The target was a peroxiredoxin from the TACK group, possibly a single domain of it: MAKVGIVLGTNELSKVLYAGMWAVISASMGDEVIVFATMDGVKAFLKENPDFKVTDEASKKVKESKEDVLSYYRKAKKTGKLKIYACSYASKLFGLEKGNYDDVVDDIVGITSFQMDLEGGQLLSVW

The starting binder was this nanobody: EVQLVESGGGLVQPGGSLTLSCAASGFTLSDYIVAWYRQAPGKKRELVAGISPYGVKIYMDSVKGRFTISRDNAKNSVYLQMNSLRAEDTAVYYCAAVRILGIDPPEISFYWGQGTLVTVSS

Computed backbone of the complex, before any changes:
């Protein structure tokens, strides 16, 4: 059983979607998946008003499709194989607490806690 | 009948090239993200590369610059071009396809193939 860490450092819509698709595939294959949302990436997980950037062509196409990008993360969590962390530094930077995040977010942690939980598994960075 | 079928594996010398194919039958692959995984004996499964319906591509670090993933929707297929192969690339390669239908309730559509063996050896 493998571990996969996904660092999500952007709220660009196509990239948030892609990280979610990657999480679903990995979880469906039986891997343990940890998503670490940092910097602008934490904005994708706001409870009431998720904030997405739409600047590249792929993001414009995703927006036109009206896909619910967070649905991939919710589906991956239903496997029991996904944890989602919000970066403590980024959360402080934007004045965000656990209650500001969608319920899919398991905890606010620092990067060292993420690294320890990953235990040298495969790391993917999405910026 | 619904299936994904990998092909193109084989024996190749270090520095050589192979093209792996992942062909779908019984469903349309264009709406799926497709990923290549590999597993070598005694090792954990790794995600090698992925491509989204919208053309977003990712690669694991050790294959970046050597492997290229591509999609041909007219042929209902995804390809992995593997160049500059190394002994460490020896593994069984699997393709997997996933789509979430984003209507309430959302459902996961997920398929994976049986794998194709790539051996890189002198």
């Amino acid at each position: 059983m493998a571990k996969v860490g996904i660092v999500l450092g952007t709220n660009e819509l196509s990239k948030v979607l892609y990280a979610g698709m990657w999480a679903v595939i990995s979880a469906s294959m039986g891997d343990e998946v940890i998503v670490f949302a940092t910097m602008d990436g934490v904005k994708a997980f706001l409870k009431e008003n998720p904030d997405f950037k739409v600047t590249d062509e792929a993001s414009k196409k995703v927006k036109e499709s009206k896909e619910d990008v967070l649905s991939y993360y919710r589906k991956a969590k239903k496997t029991g194989k996904l944890k989602i962390y919000a970066c403590s530094y980024a959360s402080k930077l934007f004045g965000l607490e656990k209650g500001n995040y969608d319920d899919v977010v398991d905890d606010i942690v620092g990067i060292t806690s993420f690294q320890m939980d990953l235990e040298g598994g495969q790391l993917l960075s999405v910026w | 009948e619904v299936q994904l079928v990998e092909s193109g594996g084989g024996l190749v010398q270090p520095g050589g090239s192979l093209t792996l194919s992942c062909a779908a039958s019984g469903f349309t692959l264009s709406d799926y993200i497709v990923a290549w995984y590999r597993q070598a004996p005694g090792k954990k499964r790794e995600l090698v590369a992925g491509i989204s319906p919208y053309g977003v591509k990712i690669y694991m670090d050790s294959v970046k610059g050597r492997f290229t993933i591509s999609r041909d929707n007219a042929k209902n297929s995804v390809y992995l071009q593997m160049n500059s192969l190394r002994a460490e690339d020896t593994a069984v390669y699997y393709c997997a396809a996933v789509r979430i239908l984003g209507i309430d309730p959302p459902e996961i559509s997920f398929y994976w193939g049986q794998g194709t063996l790539v051996t890189v050896s002198s």

Residues are numbered sequentially along each chain, with no antibody scheme applied. Every structure and binding effect here was predicted, not measured, and may be mistaken.

The site was mostly helical. Along its middle, the target offered a largely hydrophobic strip of Tyr18, Met21, Trp22, Ile25 and Met29, with Asp31 near one end and Glu67, Tyr72 and Lys75 alongside. The nanobody covered this surface with its three binding loops, CDR1 to CDR3, and part of its framework. Each trial made one replacement in the best nanobody so far, which we'll call the parent.

## Trial 1: Val56Tyr

We begin in CDR2, where Val56Tyr was predicted to improve binding. Valine had rested against the target's Tyr18 alone. Tyrosine kept that contact, reached Ser14, Leu17 and Met21, and hydrogen-bonded to the Ser14 backbone. The nanobody shifted, and among other rearrangements its Leu47 lost a backbone hydrogen bond to target Gln122. The ring's broader coverage probably outweighed that loss, and this variant became the parent.

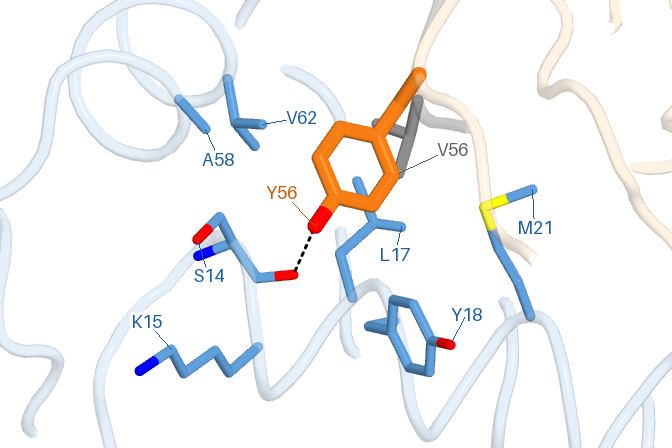
Val56Tyr near target Ser14, Leu17, Tyr18 and Met21, with the old binder laid onto the new pose, the old side chain gray, the new one orange and target residues blue. The close-ups each come from a single predicted structure, whose polar contacts are dashed; some don't hold up in repeat predictions, and the text doesn't count them.

## Trial 2: Val98Asn

In CDR3, Val98Asn scored far below the parent. Valine had packed against target Ser28, whereas asparagine hydrogen-bonded to it, and the binder's Ser109 lost its hydrogen bond to target Lys75. Why might a new bond fail to help? An amide must shed water to enter an interface, and here it may not have recovered that cost.

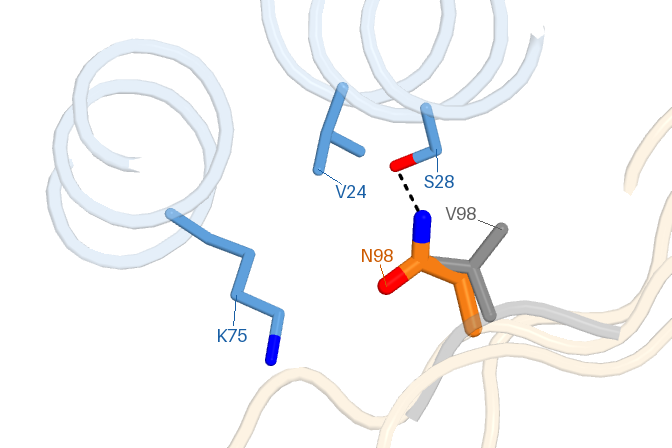
Val98Asn beside target Val24, Ser28 and Lys75.

## Trial 3: Asp31Ser

The CDR1 replacement Asp31Ser left predicted binding about the same. Neither side chain held a lasting contact with the target, which likely explains why removing the charge mattered so little. The parent kept its aspartate.

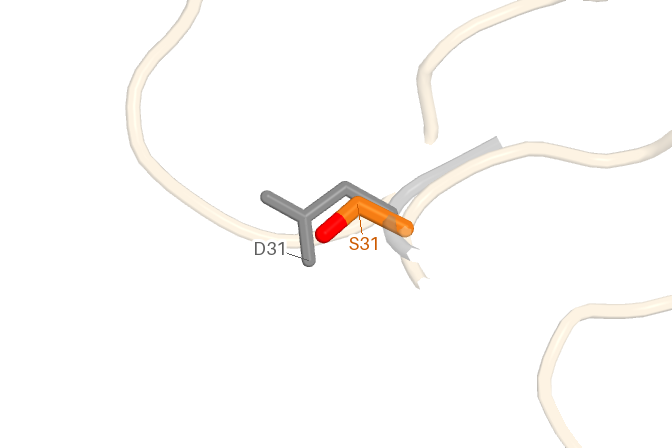
Asp31Ser on the binder, with no target residue near enough to show.

## Trial 4: Phe110Tyr

Phe110Tyr, in CDR3, scored about level with the parent and was not kept. Phenylalanine had lain against target Ser28 and Met29, while tyrosine retained only Met29. Elsewhere on the binder, Ala96 gained packing with that methionine, Arg45 lost it, and Ser109 lost its hydrogen bond to target Lys75. The extra hydroxyl seemed to reshuffle contacts without a net benefit.

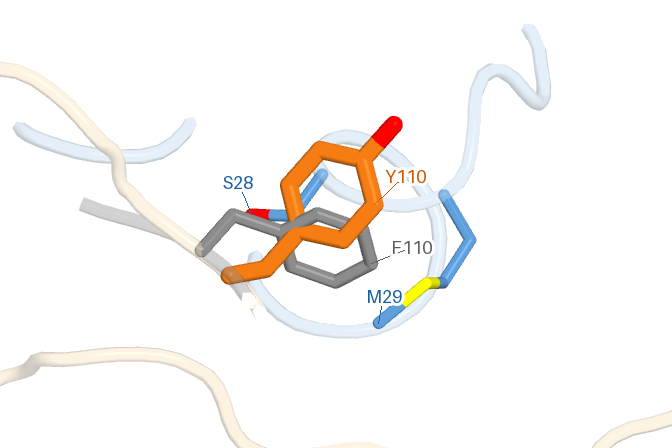
Phe110Tyr next to target Ser28 and Met29.

## Trial 5: Ser52Asn

Back in CDR2, Ser52Asn scored above the parent. Serine had touched target Met21. Asparagine did too, but it also packed against Tyr72 and hydrogen-bonded to both Glu67 and Tyr72. Its longer side chain apparently brought an amide within reach of these polar partners while sacrificing no packing. Asn52 joined Tyr56 in the parent.

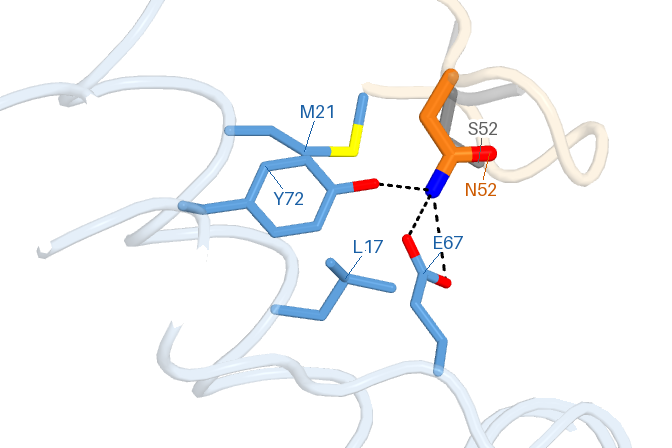
Ser52Asn among target Leu17, Met21, Glu67 and Tyr72.

## Trial 6: Gly50Arg

Gly50Arg, also in CDR2, was predicted to impair binding severely. Glycine had only grazed target Met21 and Ile25. With arginine, the nanobody could not be placed reliably, so we have no new contacts to read. A long, charged side chain plausibly had too little room against this hydrophobic surface.

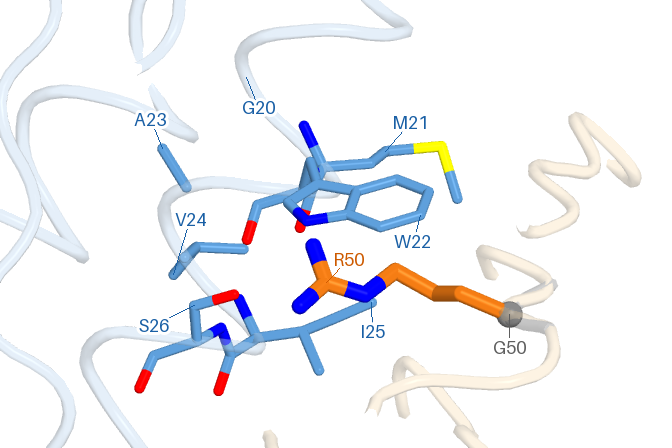
Gly50Arg laid onto the parent's pose, near target Met21, Trp22, Val24 and Ile25.

## Trial 7: Tyr56Arg

With Tyr56Arg, the design scored far below the parent. Tyrosine had spread across target Ser14, Leu17, Tyr18 and Met21, but the arginine variant gave no trustworthy binding arrangement. This suggests that length alone was not enough at position 56, and that the mostly nonpolar patch suited a ring better than a charge.

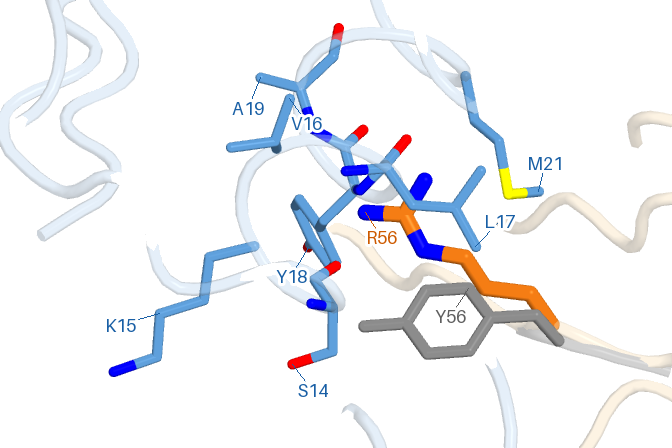
Tyr56Arg superimposed on the parent's pose, beside target Ser14, Leu17, Tyr18 and Met21.

## Trial 8: Asn52Asp

Asn52Asp was predicted to impair binding greatly. Aspartate has nearly the shape of asparagine, and it kept the contact with target Met21 and the hydrogen bond to Tyr72. However, it put a negative charge beside Glu67, formerly a hydrogen-bond partner. The binder's Tyr56 also lost its hold on target Ser14 and Tyr18, so repulsion may have unsettled more of the loop.

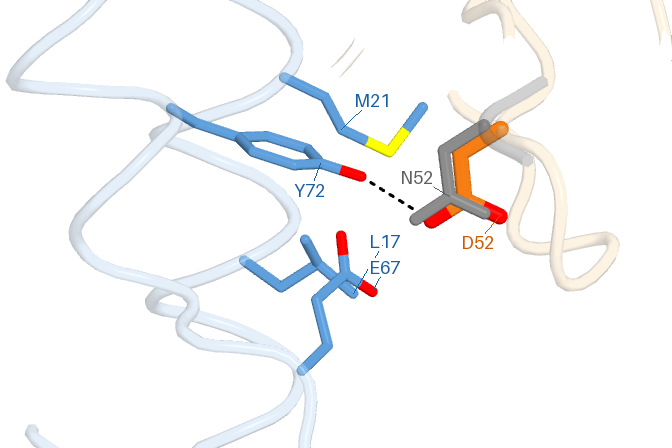
Asn52Asp with target Met21, Glu67 and Tyr72.

## Trial 9: Lys57Gln

Lys57Gln made no appreciable difference to predicted binding. Lysine and glutamine each merely brushed target Tyr18. Although this CDR2 position lay between two well-packed binder residues, its own side chain seemed to contribute little, and lysine stayed.

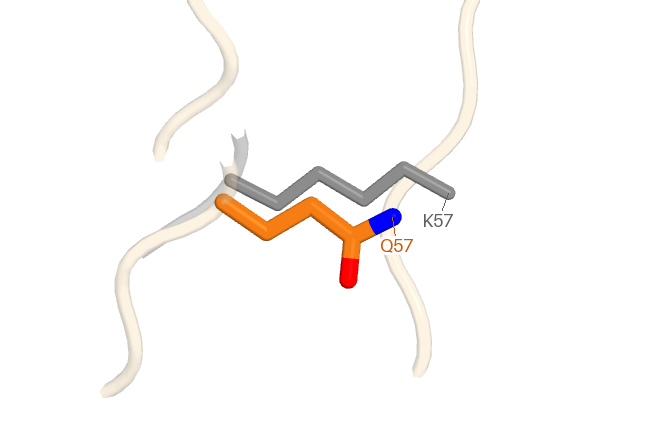
Lys57Gln, with no target residue close enough to be drawn.

## Trial 10: Tyr54Arg

The CDR2 replacement Tyr54Arg scored far below the parent. Tyrosine had leaned on target Ser65 and Glu67. Arginine still touched Glu67 and hydrogen-bonded to the Ser65 backbone, but the nanobody shifted. Its Tyr37 lost a hydrogen bond to the target's Ile25 backbone, its Arg45 lost a salt bridge to target Asp31, and its Ile100 came away from target Tyr72. Those wider losses probably exceeded the local gain.

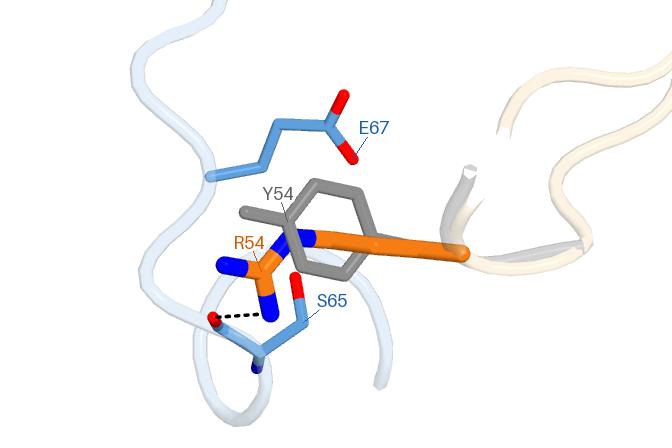
Tyr54Arg alongside target Ser65 and Glu67.

## Trial 11: Tyr56Phe

Removing a hydroxyl through Tyr56Phe was predicted to improve binding. The hydrogen bond to the target's Ser14 backbone disappeared, yet the ring still packed against Ser14, Leu17, Tyr18 and Met21, and now reached Val62 as well. We can infer that tyrosine's advantage over valine had come mainly from its ring, and that a fully nonpolar ring fitted better still. Phe56 was carried forward with Asn52.

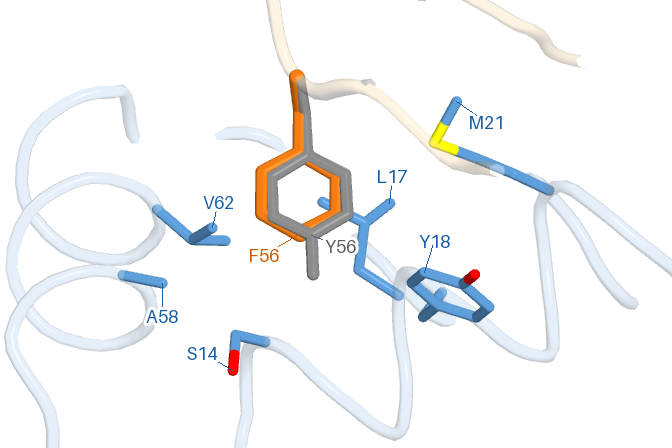
Tyr56Phe amid target Ser14, Leu17, Tyr18, Met21 and Val62.

## Trial 12: Tyr54Arg with Phe56

On the new parent, Tyr54Arg was again predicted to impair binding severely. Where tyrosine had packed against target Ser65 and Glu67, arginine bonded to the Ser65 backbone and this time formed a salt bridge with Glu67. But the binder's Asn52 lost its hydrogen bond to that same glutamate, its Arg99 lost a backbone hydrogen bond to target Lys75, and its Ile100 again left target Tyr72. In both settings, arginine seemed to win its contacts at the expense of others.

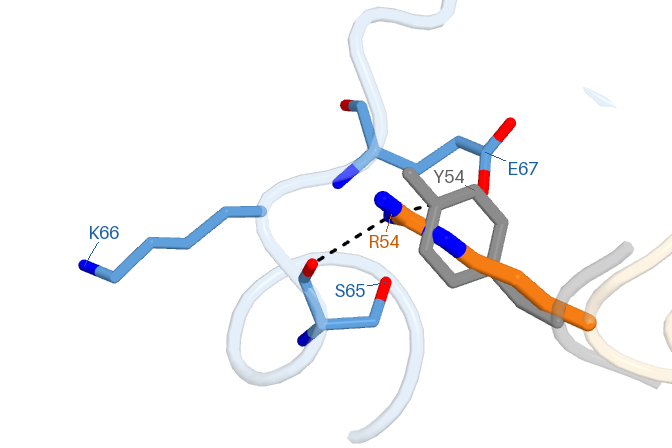
Tyr54Arg near target Ser65, Lys66 and Glu67.

## Trial 13: Gly50Met

Gly50Met scored below the parent. Glycine had hardly reached the target, whereas methionine packed against Met21, Trp22 and Ile25. Around it, the binder's Ile33 and Ile100 gained contacts, but its Leu47 lost target Ile25, and both Ile33 and Asn52 lost target Tyr72. Taken with the arginine result, this suggests that bulk at position 50, even hydrophobic bulk, disturbed the fit of neighboring residues.

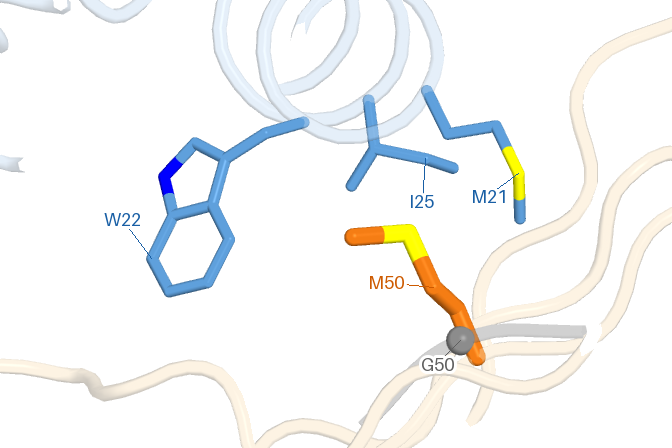
Gly50Met against target Met21, Trp22 and Ile25.

## Trial 14: Ile33Arg

In CDR1, Ile33Arg scored far below the parent. Isoleucine had sat against target Ile25 and Tyr72. The variant adopted a different pose, in which arginine formed salt bridges with target Asp107 and Asp117 and touched Val109 and Ser113. These partners lay outside the original site, which hints that a charge was poorly tolerated where isoleucine had been.

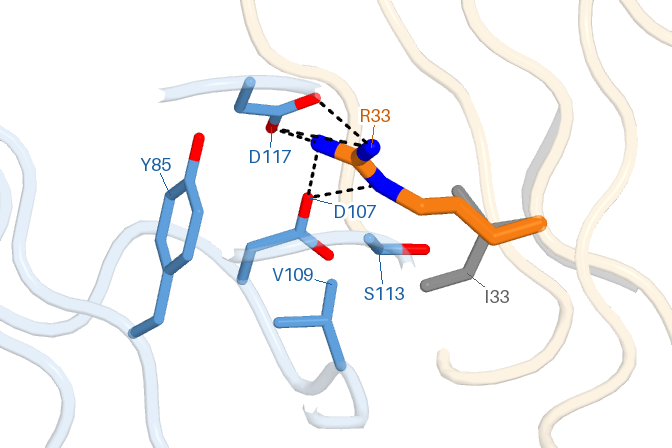
Ile33Arg near target Asp107, Val109, Ser113 and Asp117, with the old binder laid onto the new pose.

## Trial 15: Ile58Phe

Ile58Phe, in CDR2, was predicted to impair binding sharply. Isoleucine had contacted target Tyr18, Met21 and Trp22, and phenylalanine lost Trp22. Although some packing was gained elsewhere, target Tyr18 also lost its contact with the binder's Phe56 and its hydrogen bond to the binder's Tyr59 backbone. Both side chains are hydrophobic, so the likely difficulty was shape: a broad ring in a space suited to a compact, branched residue.

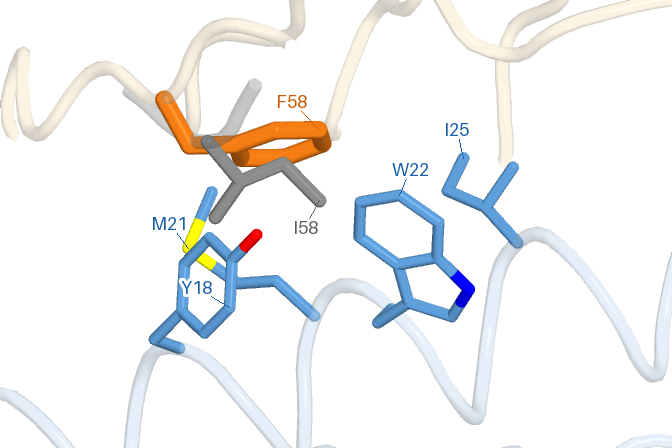
Ile58Phe beside target Tyr18, Met21, Trp22 and Ile25.

## Trial 16: Asn52Arg

The Asn52Arg variant scored far below the parent. Asparagine had linked target Glu67 and Tyr72 while touching Met21, but with arginine no dependable pose emerged. A positive charge might look like a natural partner for Glu67, yet this side chain was probably too large for the space.

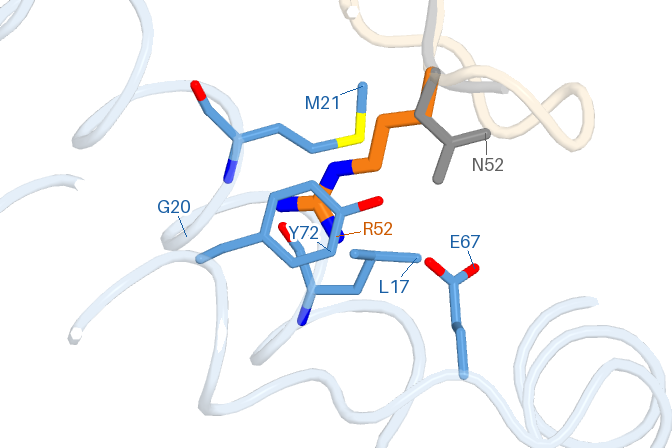
Asn52Arg laid onto the parent's pose, among target Leu17, Met21, Glu67 and Tyr72.

## The design and the site

The best design was the one from trial 11. It differed from the start by Ser52Asn and Val56Phe, scored far above it, and had a confidently predicted interface.

Its sequence was: EVQLVESGGGLVQPGGSLTLSCAASGFTLSDYIVAWYRQAPGKKRELVAGINPYGFKIYMDSVKGRFTISRDNAKNSVYLQMNSLRAEDTAVYYCAAVRILGIDPPEISFYWGQGTLVTVSS

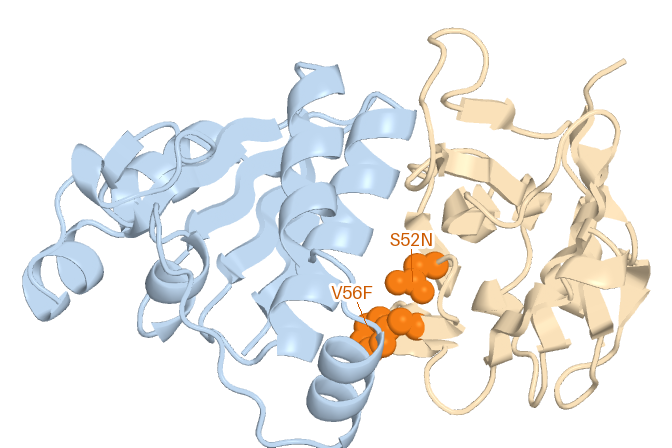
The whole final complex, with the target pale blue, the binder pale orange and the binder's Asn52 and Phe56 side chains as orange spheres.

So what did this target want from a binder? In the final model, the nanobody's Ile33, Ala35, Tyr37, Leu47, Val98, Phe110 and Trp112 covered target Trp22, Ile25, Ser28 and Met29, while its Ile100 rested on target Tyr72 and Lys75. Salt bridges flanked this packing, from binder Arg45 to target Asp31 and from binder Asp104 to target Lys75. Most of these positions were never varied, so their importance is inferred from contacts alone.

In the binder's CDR2, the predictions favored a nonpolar aromatic ring at 56 and a compact, neutral amide at 52, able to bond with target Glu67 and Tyr72. They also favored keeping glycine at 50, tyrosine at 54 and branched hydrophobic side chains at 58 and, in the other loops, at 33 and 98. The replacements tried at 31, 57 and 110 mattered little. The predictions argued against arginine at 33, 50, 52, 54 or 56, a negative charge at 52, a polar amide at 98, and added bulk at 50 or 58.